# Reading a nanobody interface on a DUF4258 domain, one substitution at a time

The target is a bacterial DUF4258 domain-containing protein, and the binder is a nanobody. The chemical problem is a mixed surface. Target Phe30, Phe31 and Phe88 offer greasy, aromatic patches, while strand and loop backbone nearby presents polar groups that lose water when covered and need new partners. A good binder must bury the first and satisfy the second.

Structures and outcomes here were all computed, not measured: a structure prediction model scored each interface, and the effect on binding was inferred from that.

Target sequence: MKSGMSREQVRSILRNPDLSTVAVLPKSPFFGPQESLVHFLKPGTSFEEWQYTDGGTIYLVWFCGAKEEPRESWRVVTKFSYPKGVVF

Starting nanobody sequence: QVQLVESGGGSVQAGGSLRLSCAASGKTSSINEMGWFRQAPGKEREGVAALITSSGTTYYADSVKGRFTVSLDNAKNTVYLQMNSLKPEDTALYYCAAQTRPLLGAFSAEYVDYWGQGTQVTVSA

A model of the two together, with the target as the first chain:
């Protein structure tokens, strides 16, 4: 799974996400896996997060696009995974 | 509507321990993440620790890792912050916070839907 993939490409490699949500990258300090996004997105940028649990691992895939683009055209920015129950 | 009530703050000498509690009431089933922020005098409010209610995944600020533990009692809708090996720089007003958005692991003041009133922790040298 790679940066620049479409939603359909991700679905064909993985499956429909277990959960998805849209959020805005915080302008104020925060912590969590989304800290990885600060290397790719400016604070205040909207992104979509797809969540998967497979075995004992949680996978996150993040999508973003230009402000004027429909969300369906957004592409993978990056991904993150961690074992279930891990302390960050 | 969700209401959050903190308790357990107080004064302690460096090296000591305190346990904060935050009881949630109201539509608590809507809560996806709970945790703690703190604000020291003259400083910005900062995240301390958080817990995702569905998975139990926990997050900590680097400054508290290994010393603080966040946990949840689902039966009581209460989140705890066990603070060990306390230092004077942990002195702050500690706030319980709850997020209802189903976003995994992102704990930011900008995502918080409900705040507690705050409880003071003072650590003397």
């Amino acid at each position: 799974m790679k940066s620049g993939m479409s939603r359909e490409q991700v679905r064909s490699i993985l499956r429909n996400p277990d959960l998805s949500t849209v959020a805005v990258l915080p302008k104020s300090p925060f912590f969590g896996p989304q800290e990885s996004l600060v290397h790719f997105l400016k604070p205040g940028t909207s992104f979509e997060e797809w969540q998967y649990t497979d075995g004992g691992t949680i996978y996150l895939v993040w999508f973003c696009g230009a402000k004027e683009e429909p969300r369906e055209s957004w592409r993978v920015v990056t991904k993150f995974s961690y074992p279930k129950g891990v302390v960050f | 509507q969700v209401q959050l009530v903190e308790s357990g703050g107080g004064s302690v000498q460096a090296g000591g321990s305190l346990r904060l509690s935050c009881a949630a009431s109201g539509k608590t089933s809507s809560i996806n993440e709970m945790g703690w922020f703190r604000q020291a005098p003259g400083k910005e409010r900062e995240g301390v620790a958080a817990l995702i209610t569905s998975s139990g995944t926990t997050y900590y600020a680097d400054s508290v890792k290994g010393r603080f533990t966040v946990s949840l009692d689902n039966a009581k809708n209460t989140v705890y912050l066990q603070m060990n090996s306390l230092k004077p720089e942990d002195t702050a007003l500690y706030y319980c916070a709850a997020q209802t958005r189903p976003l995994l692991g992102a704990f930011s003041a900008e995502y918080v839907d409900y705040w507690g009133q705050g409880t003071q922790v003072t650590v003397s040298a």

Residues are numbered sequentially along each chain, not by an antibody scheme. In the starting model, CDR2 lay near target Phe88 and CDR3 ran from target Thr21 to Ser28. Each variant was built on the parent sequence, meaning the best design so far, and its substitutions were carried forward only if predicted binding improved.

## 1. Ser108Met + Ala109Tyr

This CDR3 pair was predicted to impair binding. In the parent sequence, binder Ser108 rested against target Pro26 and Phe30, and binder Ala109 only grazed target Ser28. Neither new side chain was placed with confidence. Both are much bulkier than what they replaced, so crowding is a plausible cause, though the pair cannot be separated.

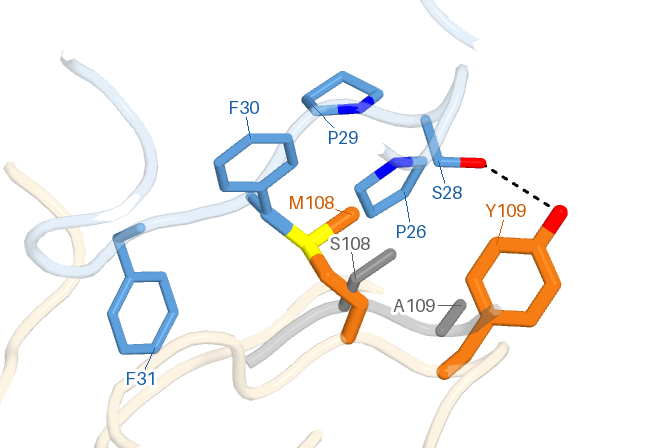
Ser108Met + Ala109Tyr near target Pro26, Ser28 and Phe30, with the old side chains in gray, the new ones in orange and the target's residues in blue. Here and below, any dashes link polar atoms that lie close in one sampled model; the text follows the consensus of the predictions, so the two can differ.

## 2. Leu103Asp

The modelled interaction got weaker. Binder Leu103, in CDR3, had covered target Thr21, Ala23 and Glu49. The model gave Asp103 no dependable position. Asp swaps a greasy side chain for a negative charge, and target Glu49 is also negative, so lost burial and repulsion probably both counted against it.

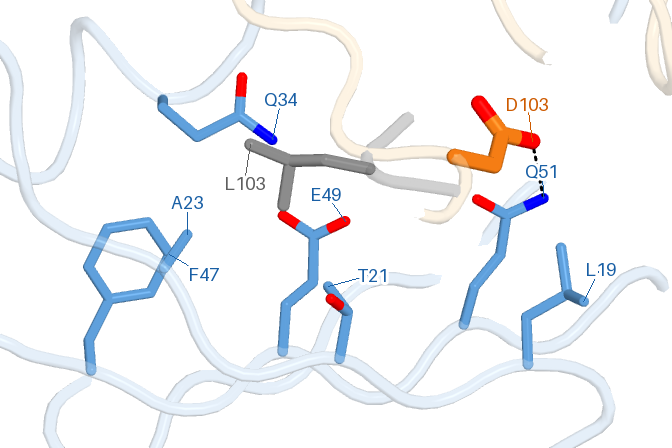
Leu103Asp near target Thr21, Ala23 and Glu49.

## 3. Thr57Asn

This CDR2 substitution was predicted to bind far more tightly, and it became the new parent sequence. Binder Thr57 had touched only target Phe88. Asn57 also reached target Tyr82, Lys84 and Gly85, and its side chain hydrogen-bonded to the backbone of target Pro83, Gly85 and Val86. Nearby, the backbones of binder Ser55 and Thr58 gained bonds to target Gly85 and Val86. The likely reason is that an amide can hydrogen-bond through both its oxygen and its nitrogen, which suits exposed backbone.

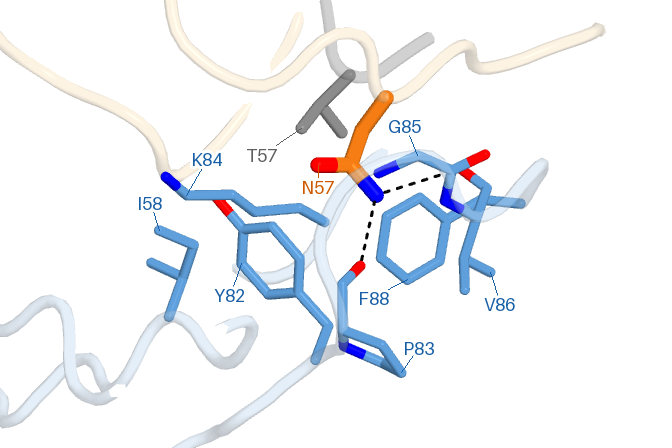
Thr57Asn near target Pro83, Gly85, Val86 and Phe88.

## 4. Ser55Asp + Glu110Asn

Together these were predicted to be strongly harmful. Binder Ser55, in CDR2, had sat against target Lys84 and paired backbone to backbone with target Gly85. Binder Glu110, in CDR3, had touched target Pro26 and Lys27 and hydrogen-bonded to Ser28 and to the backbone of Lys27 and Ser28. Neither replacement settled into a clear position. Asn110 gives up a negative charge beside target Lys27, a plausible part of the loss, but the two effects cannot be divided.

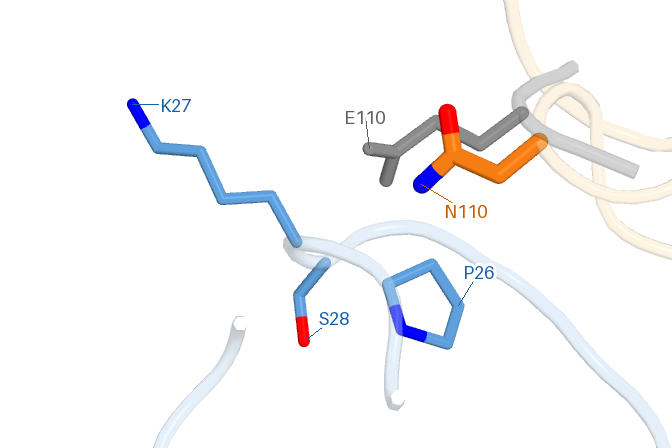
Glu110Asn near target Pro26, Lys27 and Ser28.

## 5. Gly105Tyr

Predicted affinity fell. Binder Gly105, in CDR3, had paired through its backbone with target Gln34. Tyr105 lost that pairing, although its ring met target Pro33 and Gln51 and its side chain hydrogen-bonded to Gln51. Elsewhere, the backbones of binder Pro102 and Leu104 lost their bonds to target Gln51 and Glu49. The likely lesson is that a large side chain here displaces the loop, costing more than its own contacts return.

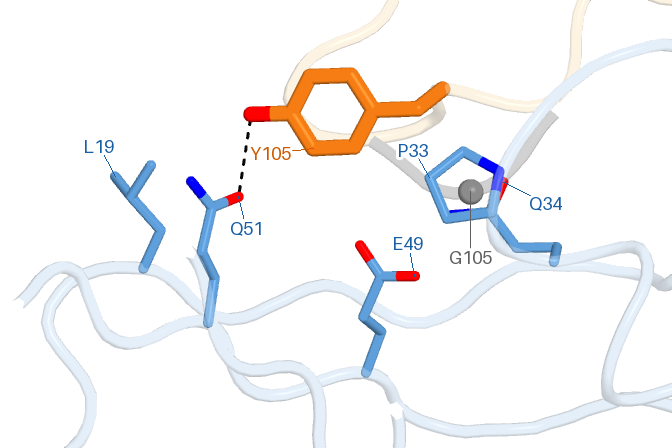
Gly105Tyr near target Pro33, Gln34 and Gln51.

## 6. Tyr59Arg + Gly105Phe

This pair was expected to reduce affinity greatly. Binder Tyr59, in CDR2, had covered target Phe31, Gly32, Pro33 and Phe88, while Gly105 held its backbone pairing with target Gln34. Neither new side chain had a trustworthy placement. Arg trades an aromatic ring for a charged chain against a largely greasy patch, which probably fits poorly, but Phe105 may share the blame.

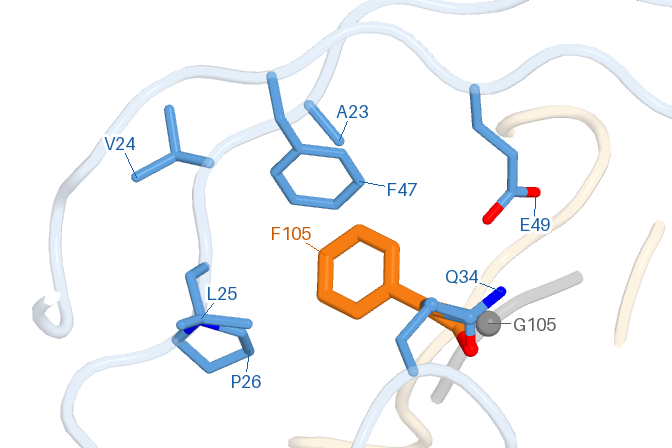
Gly105Phe near target Gln34, Phe47 and Glu49.

## 7. Asn57Asp

The modelled interaction became much weaker. Asn57 had bridged to the backbone of target Pro83, Gly85 and Val86, and the model could not place Asp57 reliably. The two side chains are nearly the same size, so the difference is chemical: Asp brings a negative charge and lacks the amide's NH group. That probably made it a poor partner for this backbone, despite target Lys84 nearby.

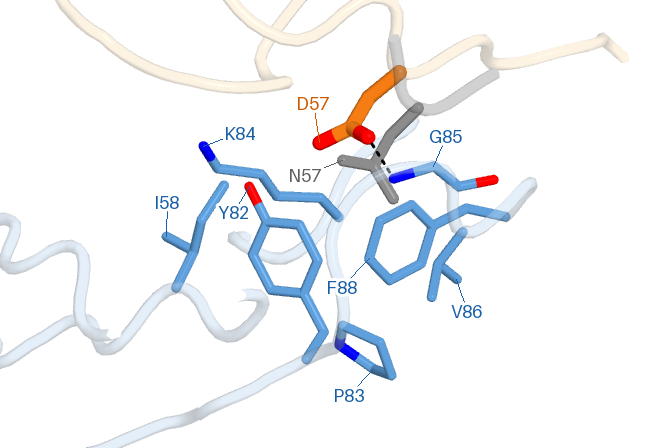
Asn57Asp near target Pro83, Lys84, Gly85 and Val86.

## 8. Arg101Tyr

Binding was predicted to be weaker. Binder Arg101, in CDR3, had no steady contact with the target, and Tyr101 made only a marginal one, with target Val22. Other contacts shifted: the Gly105 pairing with target Gln34 disappeared, as did a hydrogen bond from binder Tyr111 to that residue, while the backbones of binder Leu104 and Ala106 gained bonds to it. These mixed changes do not clearly explain the result.

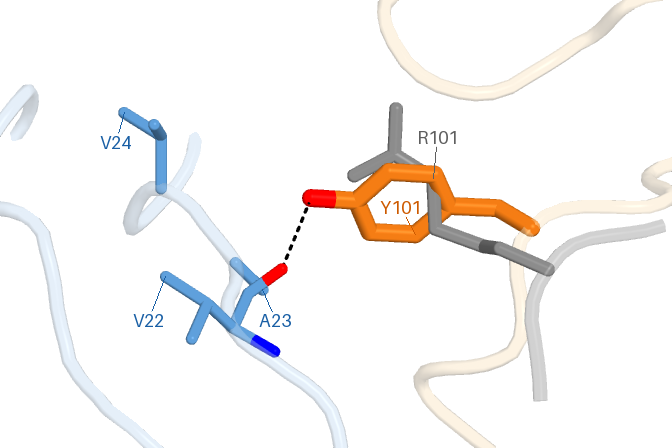
Arg101Tyr near target Val22, Ala23 and Val24.

## 9. Ser108Thr + Tyr111Val

A large loss of affinity was predicted. Binder Ser108 had touched target Pro26 and hydrogen-bonded to Ser28. Binder Tyr111, also in CDR3, had covered target Ala23, Pro26 and Gln34, with hydrogen bonds to Gln34 and the backbone of Val24. Neither replacement had a confident position. Val cannot hydrogen-bond through its side chain, which may explain part of the drop; the share owed to Thr108 is unknown.

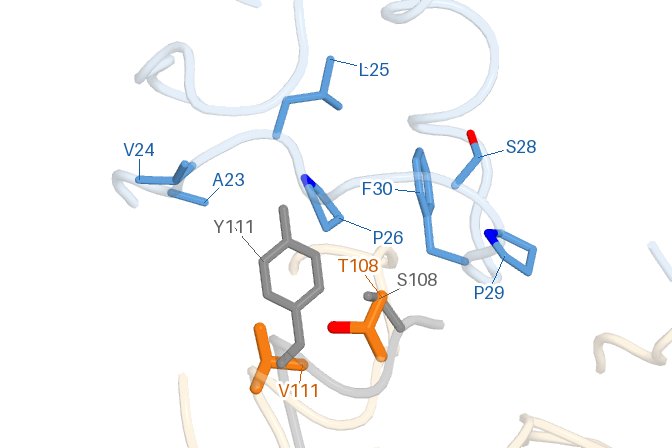
Ser108Thr + Tyr111Val near target Ala23, Val24, Pro26 and Ser28.

## 10. Thr58Val + Phe107Arg

These substitutions were predicted to be severely harmful in combination. Binder Thr58, in CDR2, had paired through its backbone with target Val86 and Phe88. Binder Phe107, in CDR3, had paired likewise with target Phe31 and laid its ring against it. Both new residues lacked a settled pose. Replacing an aromatic ring with a charged side chain at target Phe31 is the more obvious liability, but the variant does not isolate it.

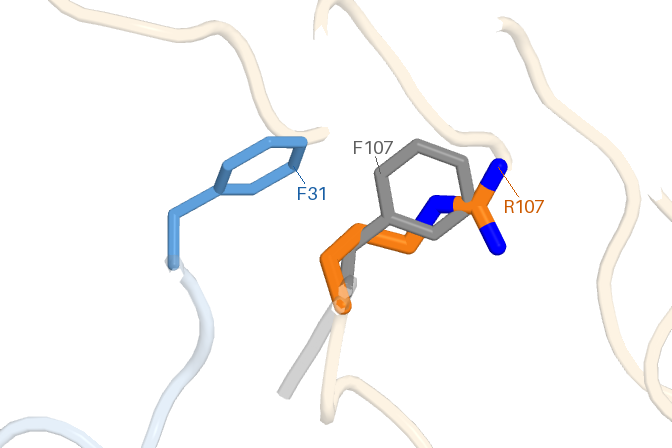
Phe107Arg near target Phe31.

## 11. Asn57Phe + Arg101Met

Predicted binding was impaired. Phe57 kept only the contact with target Tyr82, losing every side-chain hydrogen bond Asn57 had made to the target's backbone. Binder Thr58 also lost its backbone pairings with target Val86 and Phe88. Met101 met target Ala23 only lightly. A greasy ring cannot replace an amide's hydrogen bonds, a likely reason for the loss, though Met101 came along with it.

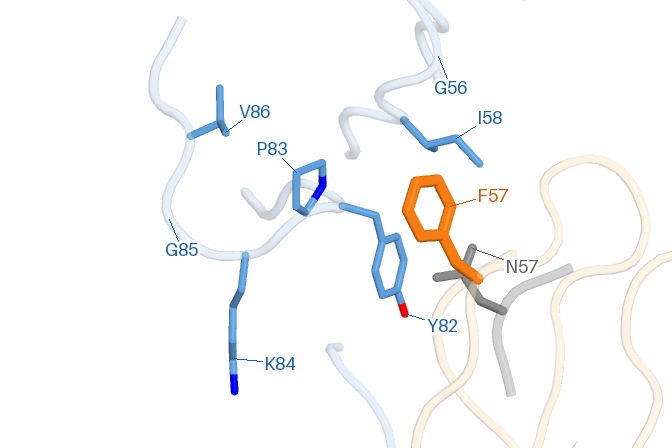
Asn57Phe near target Tyr82, Pro83, Gly85 and Val86.

## 12. Arg101Lys + Phe107Trp

This pair was predicted to improve binding and became the new parent sequence. Lys101, like Arg101, made no steady target contact. Trp107 kept both the backbone pairing with target Phe31 and the aromatic contact with it. Nearby, binder Ala61 reached target Phe31 and Leu103 reached target Phe47, while binder Ser108 lost its hydrogen bond to target Ser28. Trp's broader ring may cover Phe31 better, but the gain belongs to the pair.

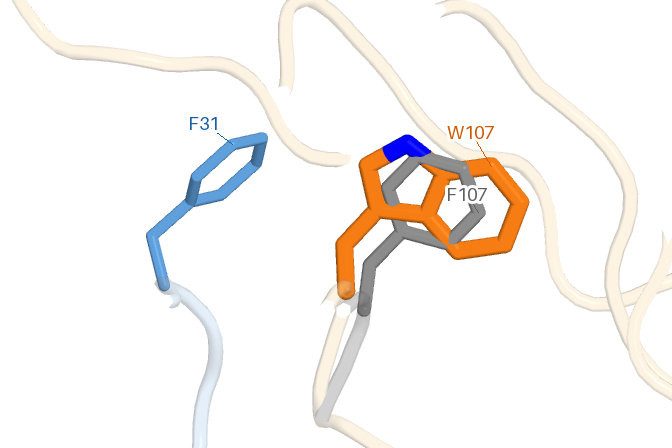
Phe107Trp near target Phe31.

## 13. Ser108Gly

The modelled interaction weakened. Binder Ser108 had rested on target Pro26 and Phe30; Gly108 left only slight contact with target Pro29 and Phe30. Gly has no side chain to cover this patch and makes the loop more flexible, either of which could account for the loss.

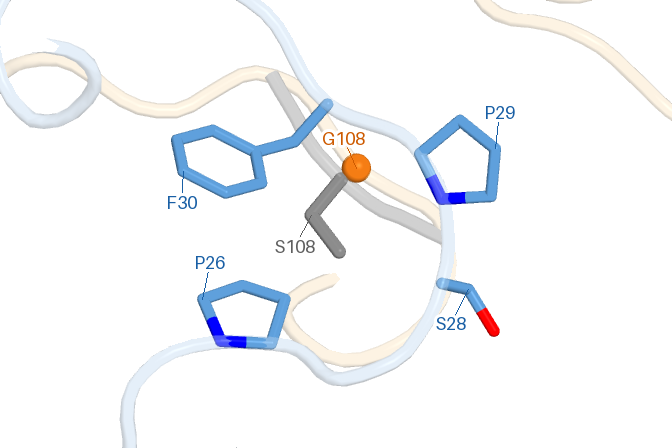
Ser108Gly near target Pro26, Pro29 and Phe30.

## 14. Leu104Ala + Gly105Tyr

This combination was expected to reduce affinity sharply. Ala104 kept its backbone bond to target Glu49 and its contact with Leu60, but lost contact with Gln51. Tyr105 spread over target Gly32, Pro33, Tyr82 and Phe88, yet the Gly105 pairing with target Gln34 was gone. Here too, new aromatic contact did not make up for the losses; the smaller Ala104 side chain may have added to them.

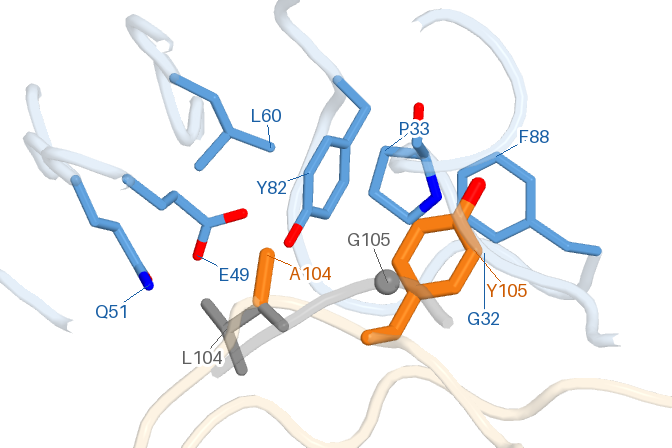
Leu104Ala + Gly105Tyr near target Pro33, Gln51, Leu60 and Tyr82.

## 15. Asn57Thr + Trp107Phe

Binding was predicted to be much weaker. Thr57 touched target Tyr82 and Phe88 but made none of Asn57's hydrogen bonds to the target's backbone. Phe107 still lay on target Phe31 but lost its backbone pairing there. The backbone bonds from binder Ser55 to target Gly85 and from Thr58 to Val86 vanished too. Losing the amide probably mattered, though Phe107 changed at the same time.

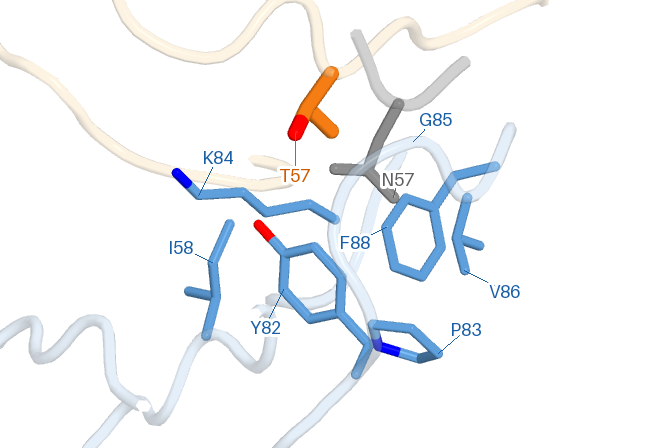
Asn57Thr near target Tyr82, Pro83, Gly85 and Phe88.

## 16. Gly105Tyr

Retested in the newer parent sequence, this substitution was predicted to be strongly harmful. Tyr105 met target Pro33 but again lost the backbone pairing with Gln34. Binder Pro102 lost its contact with target Thr21 and its backbone bond to Gln51, and binder Ala61 left Phe31. As before, the bulky side chain seems to disturb the loop around it.

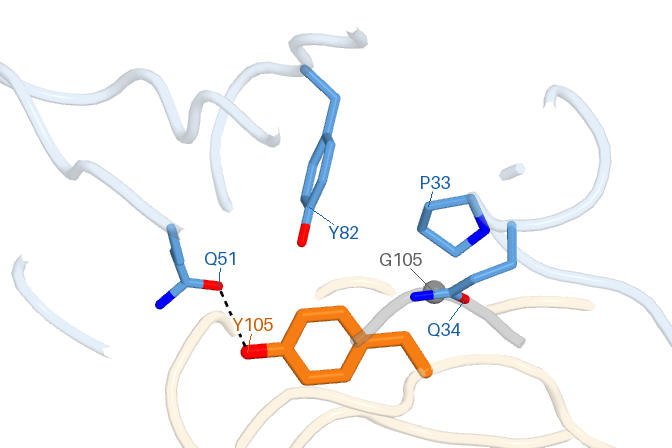
Gly105Tyr near target Pro33, Gln34 and Gln51.

## 17. Leu103Pro + Ser108Thr

A large drop in affinity was predicted. Pro103 still touched target Ala23 and Phe47 but no longer Thr21 or Glu49, and Thr108 kept Pro26 while losing Phe30. Binder Pro102 also lost its backbone bond to target Gln51. Pro is smaller than Leu and stiffens the backbone, so it may have upset the loop, but Thr108 could have contributed.

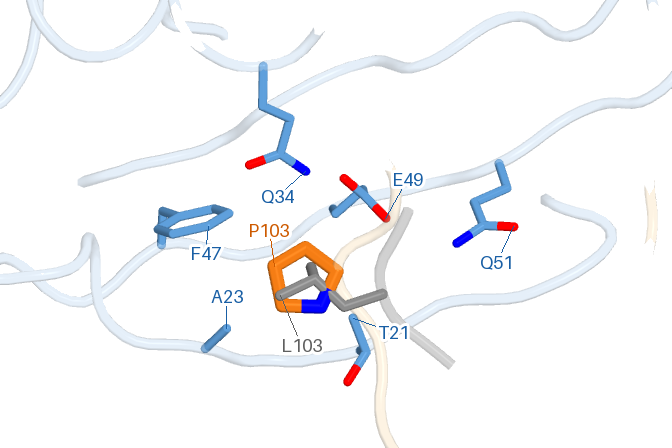
Leu103Pro near target Thr21, Ala23, Phe47 and Glu49.

## 18. Glu110Asp

This substitution was predicted to weaken binding greatly. Asp110 kept the charge and the hydrogen bonds to target Ser28 and the backbone of Lys27 and Ser28, but lost its contact with the Lys27 side chain. Farther away, the Gly105 pairing with target Gln34 was lost. Asp is one carbon shorter, which may strain the fit, yet the local contacts alone do not explain so large a drop.

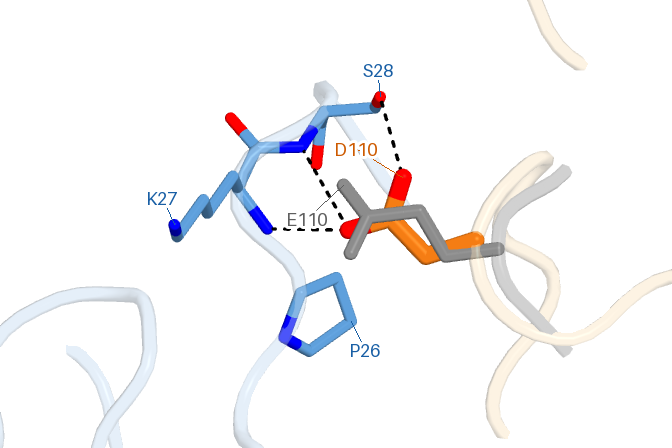
Glu110Asp near target Pro26, Lys27 and Ser28.

## The best design

The best design overall was the parent sequence set by Arg101Lys + Phe107Trp, which also carries Thr57Asn. It was predicted to bind far more tightly than the start, with moderate confidence in its interface.

Final nanobody sequence: QVQLVESGGGSVQAGGSLRLSCAASGKTSSINEMGWFRQAPGKEREGVAALITSSGNTYYADSVKGRFTVSLDNAKNTVYLQMNSLKPEDTALYYCAAQTKPLLGAWSAEYVDYWGQGTQVTVSA

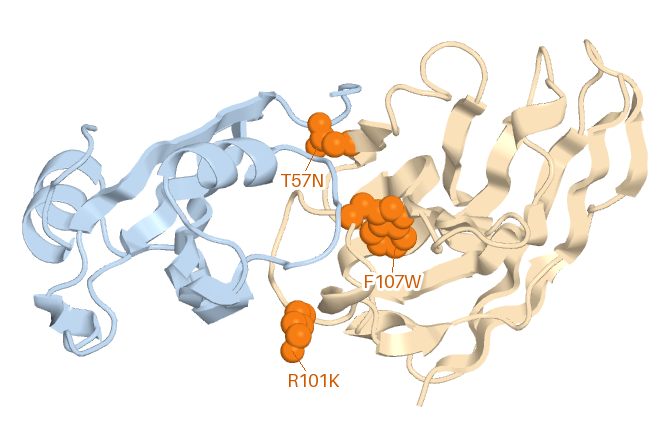
The whole final complex, with the target in pale blue, the binder in pale orange and the side chains that differ from the start as orange spheres.

## What this target wants from a binder

The predictions favor a neutral, hydrogen-bonding side chain at binder position 57, facing the backbone of target Pro83 to Val86. Asn did best; Asp lost badly on its own, and Thr and Phe lost within pairs. Position 110 favors Glu, with both its charge and its length, beside target Lys27 and Ser28.

Position 103 favors greasy Leu over target Thr21, Ala23 and Phe47; a charge there was unfavorable. Position 107 appears to want an aromatic ring against target Phe31, perhaps Trp, although its changes were never tested alone. Tyr59, Leu104 and Tyr111 also look worth keeping, on evidence from pairs only.

Position 105 favors Gly: Tyr alone lost in two different parent sequences, despite gaining contacts. Position 108 favors small Ser over Gly, and the larger side chains tried there lost in pairs. Position 101 makes no steady contact, so the benefit of Lys remains unproven.

What to avoid, then, is charge on the greasy patches, bulk where the loop runs close to the target, and any trade of backbone hydrogen bonds for extra surface.